Q: The target is 2-amino-4-hydroxy-6-hydroxymethyldihydropteridine pyrophosphokinase from Bacteroidales: MHTIYIALGSNLGEKEQNLIRAIKQIEKRIGQVIAQSAFIYTSPWGYESKNRFINAAIACTTQLSPEDLLLQTQLIEKKMGRTYYHKSGYEDRIIDLDILLYDDIEFNSKSLQIPHPLMCKRLFVLEPLVQIAADVVHPTQNKTILELFNEMNL

The starting design is a 69-residue minibinder: MIIAAIELFEGEFEVDIYEKDERYVLHLDFKEFKTKEEAEKYAIKYAKENGYKIKKIEGGFALEDLFKR

The two are predicted to dock like this:
């Protein structure tokens, strides 16, 4: 049994329902969601846009290996993207799922890096993540998520 | 603003109740039903039990607090 953290994002279609749907799919295919942030509207790079992102973070328990976890997140993204494509003709950005942390390990392969290599540079990841994981230590930065969040807001 | 969204997914009518403003969304409740009628009755019951006025919208209901201005 492992504890994992996943970032979720959507900027197309019914964004709230997209995040809700993705969380249900994570519980079905990956494991029990034990904490969920509020969903947070963000502006893409400081510009007001019709395509505003909505972002969230979750904590989940799983028995999946890092590679099988990646496979399941990719399957969820593909399944949801196909549904949106039929409605609008666009598939990208319906749902993005990013694996942030897997226990306290460092994992590196051709297709997967854990901790996520960009998570500490992304306020749209850290803001929701700090709501559920403030005291969690990033295994390679050796700082809490709260410390990383505060450093970005300087 | 509170939304009761009703959606058919994999043979079940899902009711998701969430609250949103300009910045945040909070998911409040989730139920599944075999029929759309049962799902709509649940949303109406939820609104009544929590003191909300209910309005039909595309894809579900908007729920308005009777005691807010």
């Amino acid at each position: 049994m492992h504890t994992i953290y996943i970032a979720l994002g959507s900027n197309l279609g019914e964004k709230e329902q997209n995040l809700i749907r993705a969380i249900k799919q994570i519980e079905k295919r990956i494991g029990q969601v034990i904490a969920q942030s509020a969903f947070i509207y963000t502006s893409p790079w400081g510009y007001e846009s019709k395509n505003r992102f909505i972002n969230a973070a979750i904590a989940c328990t799983t028995q999946l290996s890092p590679e099988d976890l990646l496979l399941q997140t990719q399957l969820i993204e593909k399944k949801m993207g196909r549904t949106y494509y039929h409605k609008s003709g666009y598939e990208d950005r319906i749902i993005d799922l990013d694996i942030l942390l897997y226990d306290d390990i460092e994992f590196n392969s051709k297709s997967l890096q854990i901790p996520h290599p960009l998570m500490c540079k992304r306020l749209f990841v850290l803001e929701p993540l700090v709501q559920i994981a403030a005291d969690v230590v990033h295994p390679t930065q050796n700082k809490t998520i709260l410390e990383l969040f505060n450093e970005m807001n300087l | 603003m509170i939304i009761a969204a009703i959606e058919l997914f994999e043979g079940e009518f899902e009711v998701d109740i969430y609250e949103k403003d300009e910045r945040y969304v909070l998911h409040l409740d989730f139920k599944e039903f075999k029929t759309k009628e049962e799902a709509e009755k649940y949303a109406i019951k939820y609104a009544k039990e929590n003191g909300y006025k209910i309005k039909k919208i595309e894809g579900g209901f908007a729920l308005e607090d009777l005691f807010k201005r």

Where does it sit?

A: Its three strands lie against a target helix carrying E16, Q17, I20, R21 and K24, and the third pairs with the target strand running from F39 to Y41. The site offers hydrophobic surface flanked by charges. All structures and outcomes here are computed predictions, not experimental measurements.

Q: Binder Y18, on the second strand, rests against target E16 and I20. If Y18F were built, would it beat the starting design?

A: Probably not; it is predicted to fall short. No reliable placement emerges, so contacts cannot explain the loss, though the missing hydroxyl apparently matters.

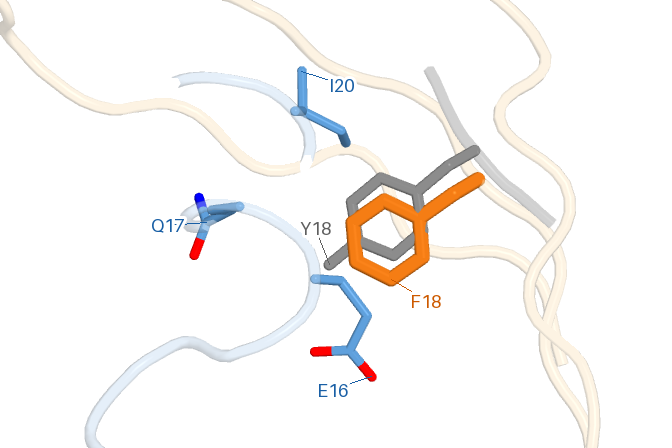
Y18F beside target E16, Q17 and I20, with the old side chain gray, the new one orange and target residues blue. In every panel, a dashed line is a polar contact in that particular model; the discussion ignores those that don't recur across predictions.

Q: Binder E7, on the first strand, forms a salt bridge with target R21. How does E7M affect the favourability of binding?

A: It is predicted to go down. Methionine touches target E14 and Q17 but cannot pair with R21, and binder E14 and D16 lose their bridges to target K24. The new packing probably fails to repay those losses.

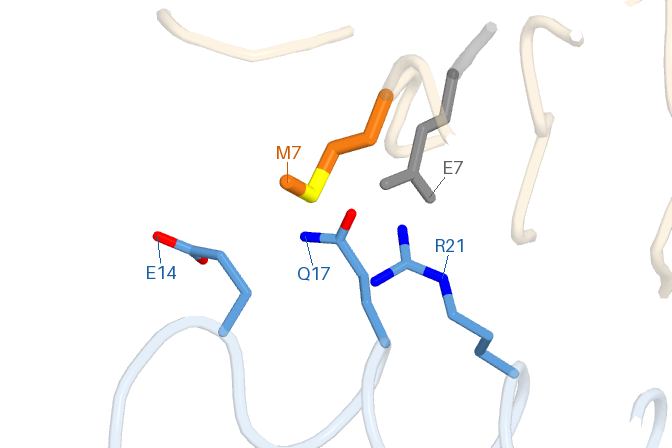
E7M beside target E14, Q17 and R21.

Q: The binder's own E14, on the second strand, pairs with target R21 and K24. Would E14A outcompete the starting design?

A: No, it is expected to lose. Its position on the target is uncertain, but removing an acid from beside these positive residues is a plausible cause.

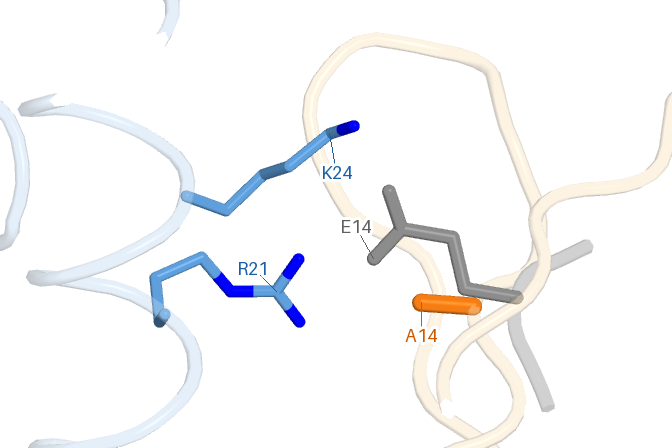
Binder E14A beside target R21 and K24.

Q: Back at binder Y18, against target E16 and I20, would Y18V bind better than the start?

A: Probably not; it is predicted to fall far short. There is no trustworthy arrangement to inspect, but short, branched valine may be unable to cover the surface that the ring reaches.

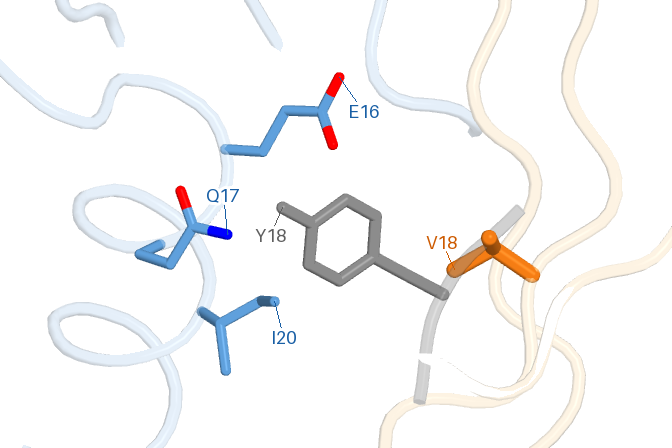
Y18V beside target E16, Q17 and I20.

Q: Binder D16, on the second strand, touches target I20 and bridges to K24. What does D16F do to the favourability of binding?

A: It goes up sharply in the prediction, making this the best design so far. Phenylalanine lies against target Q17, I20 and R21. Binder H27 gains a hydrogen bond to target Q36 and contact with F39, while binder F30 reaches target I20. The old bridge disappears, as do those from binder E7, E10 and E14 to target R21, K28 and K24, respectively. Burying the surface around I20 seems to outweigh them, perhaps because water competes with exposed salt bridges.

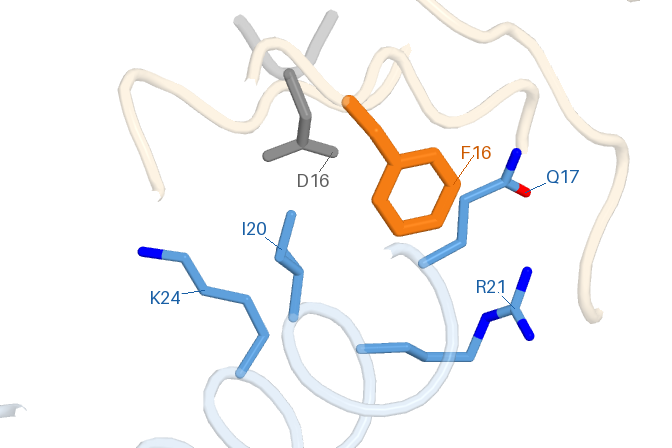
D16F beside target Q17, I20, R21 and K24.

Q: With D16F kept, binder H27 on the third strand touches target I20 and F39 and hydrogen-bonds to Q36. Would adding H27N outcompete that design?

A: Yes, it is predicted to, and it carries forward. Asparagine makes the same contacts, so they do not explain the gain. Its smaller amide may fit the space more comfortably.

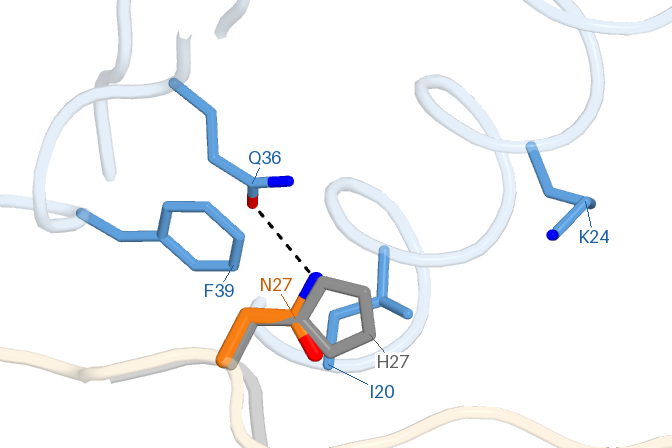
H27N beside target I20, K24, Q36 and F39.

Q: The next step, N27V, replaces that asparagine beside target I20, F39 and Q36. Would it beat D16F+H27N?

A: Probably not; predicted binding is weaker. Valine still meets I20 and F39, but the Q36 hydrogen bond is gone, and binder L26 leaves target A38. Losing the polar partner for Q36 is a likely cost.

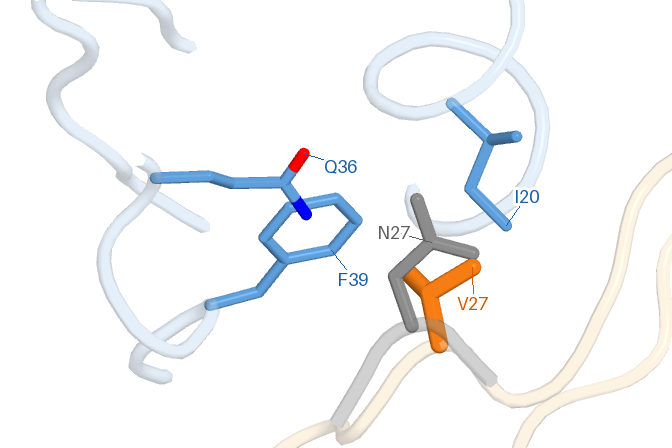
N27V beside target I20, Q36 and F39.

Q: Binder E14 still lies against target R21 and pairs with its charge. How does binding respond to E14K?

A: It becomes far less favourable in the prediction. Lysine finds no lasting partner, and contacts from binder E10 to target K79 and binder E32 to target K28 are lost. Binder E7 regains its R21 bridge without rescuing the design. Replacing attraction to R21 with repulsion probably does the damage.

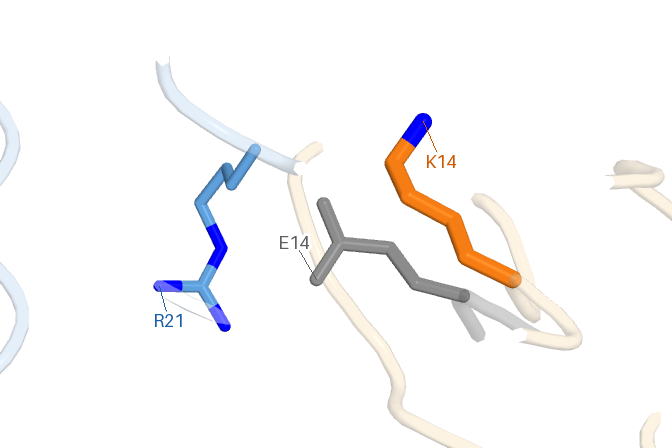
Binder E14K beside target R21.

Q: Returning to binder N27, which bonds to target Q36 and touches I20 and F39, would N27F outcompete the best design so far?

A: No, it is expected to lose. The ring touches target I20, K24 and F39, but the Q36 bond disappears. Despite some new contacts elsewhere, binder L26 leaves target A38 and binder E32 leaves target K28. As with valine, hydrophobic contact seems a poor replacement for the hydrogen bond.

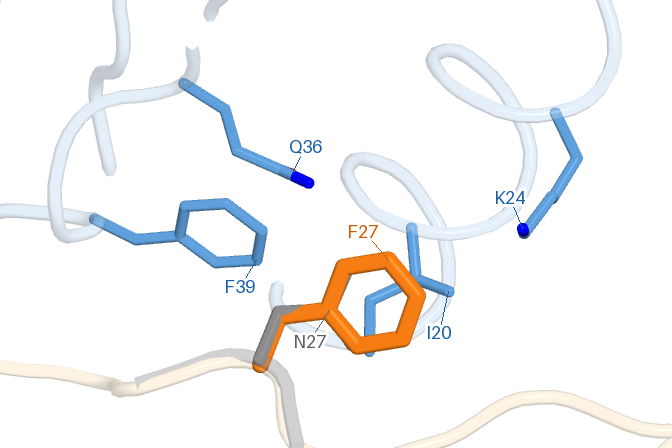
N27F beside target I20, K24, Q36 and F39.

Q: Binder E22, in a loop, only grazes target Y41 and R52. If E22A were built, would it beat D16F+H27N?

A: Probably not; they are predicted to be even, so E22 stays. Alanine makes a backbone hydrogen bond to R52, which needs no particular side chain.

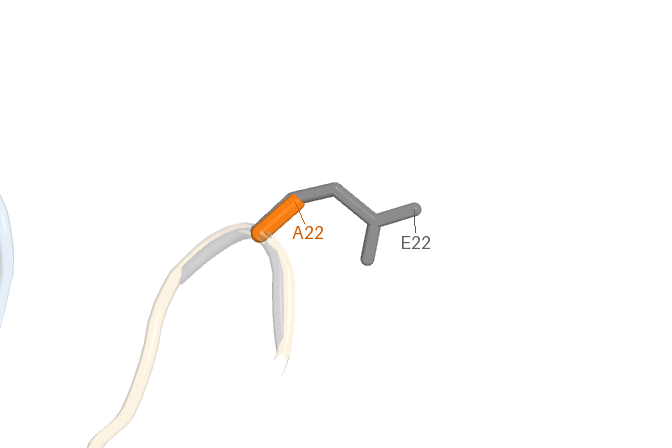
E22A, with no target residue near enough to draw.

Q: And how does E22D, shortening that acid at the fringe of target Y41 and R52, affect binding?

A: Predicted binding is essentially unaffected. Aspartate makes the same backbone bond as alanine, suggesting that this side chain contributes little.

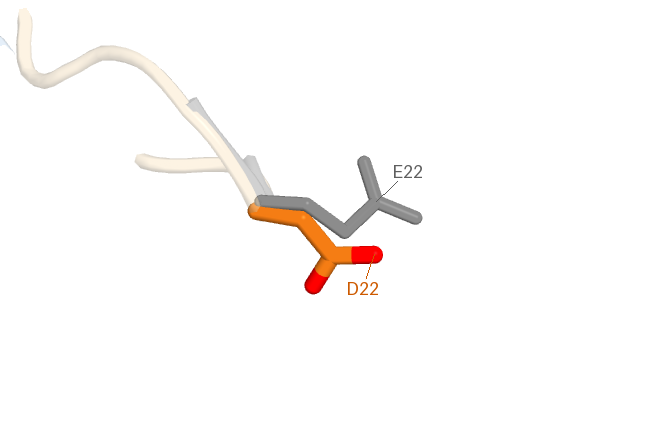
E22D, with no target residue near enough to draw.

Q: Binder K20, on the second strand, forms a salt bridge with target E16. Would K20Y win out over the best design so far?

A: Plausibly not; they look evenly matched in the prediction, and lysine stays. Tyrosine rests against E16 and hydrogen-bonds to it, while binder Y24 reaches target A38. That appears to be a fair trade for the bridge.

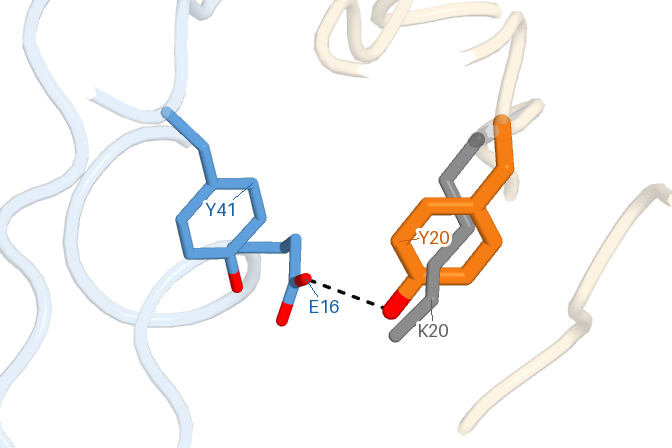
K20Y beside target E16 and Y41.

Q: Binder Y24, on the third strand, leans on target I40. Would Y24W bind better?

A: Probably not; the computed result is a tie. Tryptophan covers target A38 as well as I40, and binder K20 gains a hydrogen bond to target Y41. These additions seem to be worth little, and the substitution is not kept.

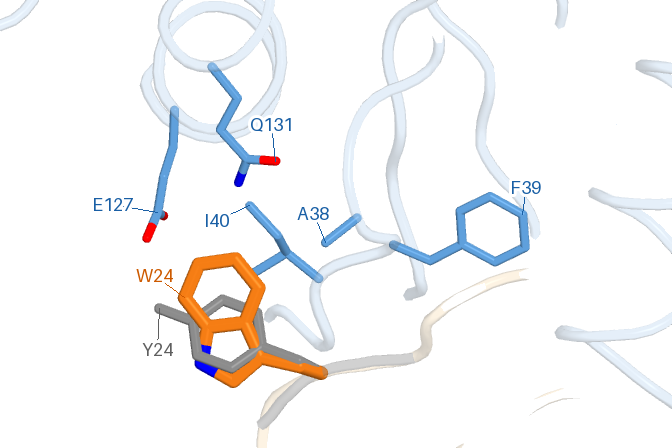
Y24W beside target A38, F39, I40, E127 and Q131.

Q: What happens to the favourability of binding when Y24F takes the hydroxyl off that ring on target I40?

A: It is predicted to stay about level, so tyrosine remains. Phenylalanine keeps the I40 contact, though binder E14 loses its packing against target R21. Any of these aromatic rings seems sufficient.

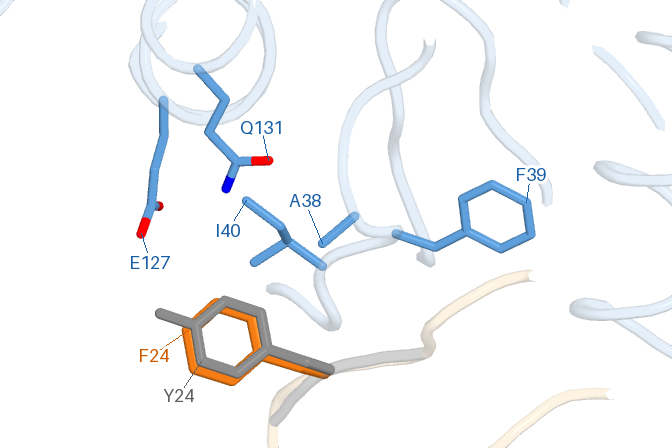
Y24F beside target A38, F39, I40, E127 and Q131.

Q: Binder R23, in a loop, hydrogen-bonds to the backbone of target Y41 through both backbone and side chain, and bridges to target E127. Would R23K outcompete the best design so far?

A: Plausibly not; an even match is expected, and arginine stays. Lysine keeps the backbone pairing and salt bridge, and touches target I40. The side-chain bond to Y41 appears dispensable.

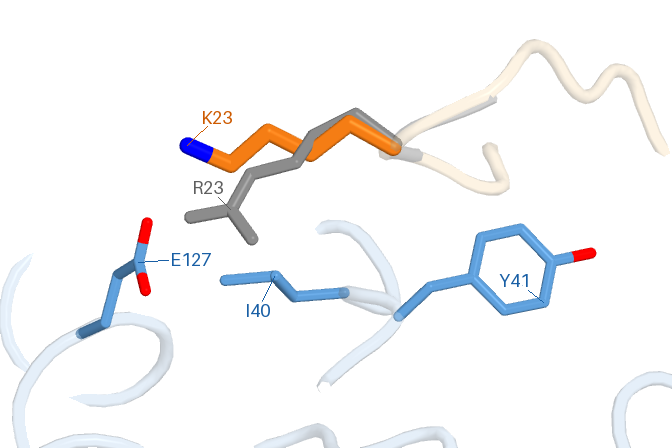
R23K beside target I40, Y41 and E127.

Q: Binder E7 now rests on target Q17. Would E7A beat D16F+H27N?

A: Most likely, yes; predicted binding improves, and E7A is kept. Alanine only brushes target Q17 and R21, so no new contact explains it. E7 had already lost its R21 bridge, and trimming it may spare the cost of holding an unpaired charge at the interface. E7M, by contrast, removed a working bridge in the starting design and kept a long side chain.

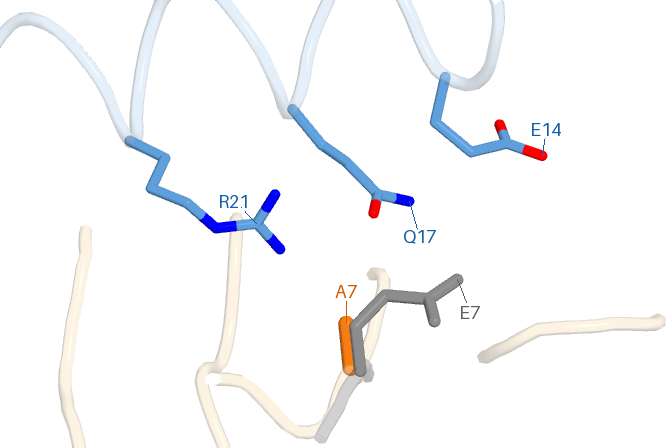
E7A beside target E14, Q17 and R21.

Q: In this new background, binder Y18 still covers target E16 and I20. How does Y18T affect the favourability of binding?

A: It goes down in the prediction. Threonine scarcely reaches either residue. Binder R23 and Y24 gain contacts, but binder A5, V25 and E32 lose theirs with target Q17, I54 and K28, respectively. A hydroxyl without the ring's reach is apparently not enough.

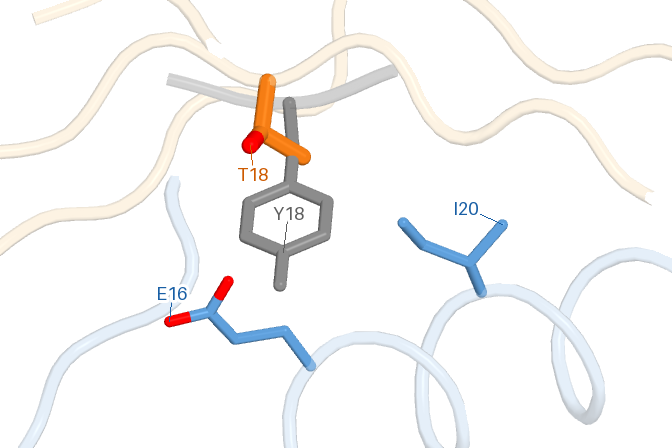
Y18T beside target E16 and I20.

Q: Which design comes out best overall?

A: E7A+D16F+H27N, predicted to bind far better than the start, with a confidently modelled interface: MIIAAIALFEGEFEVFIYEKDERYVLNLDFKEFKTKEEAEKYAIKYAKENGYKIKKIEGGFALEDLFKR

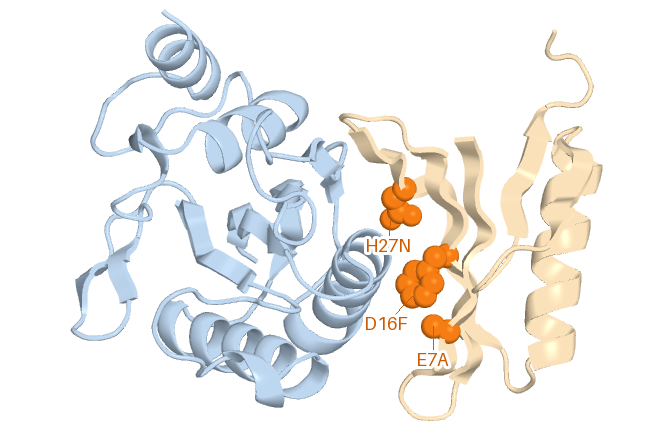
The whole complex, with the target pale blue, the binder pale orange and side chains that differ from the start as orange spheres.

Q: What does this target want from a binder?

A: The predictions favor aromatic cover around target I20, from phenylalanine at binder position 16 and tyrosine at 18. They favor a compact polar residue at binder 27 to bond with target Q36, and an acid at binder 14 facing target R21. With F16 and N27 in place, alanine suits binder 7.

Binder V25 and R23 supply backbone pairing with target F39 and Y41, though V25 is never varied. There is latitude at binder 20 and 22, either arginine or lysine at 23 serves target E127, and tyrosine, tryptophan or phenylalanine at 24 covers target I40.

The changes to avoid in the binder, by these predictions, are removing or reversing the charge at 14, stripping the ring or hydroxyl from Y18, and making 27 hydrophobic.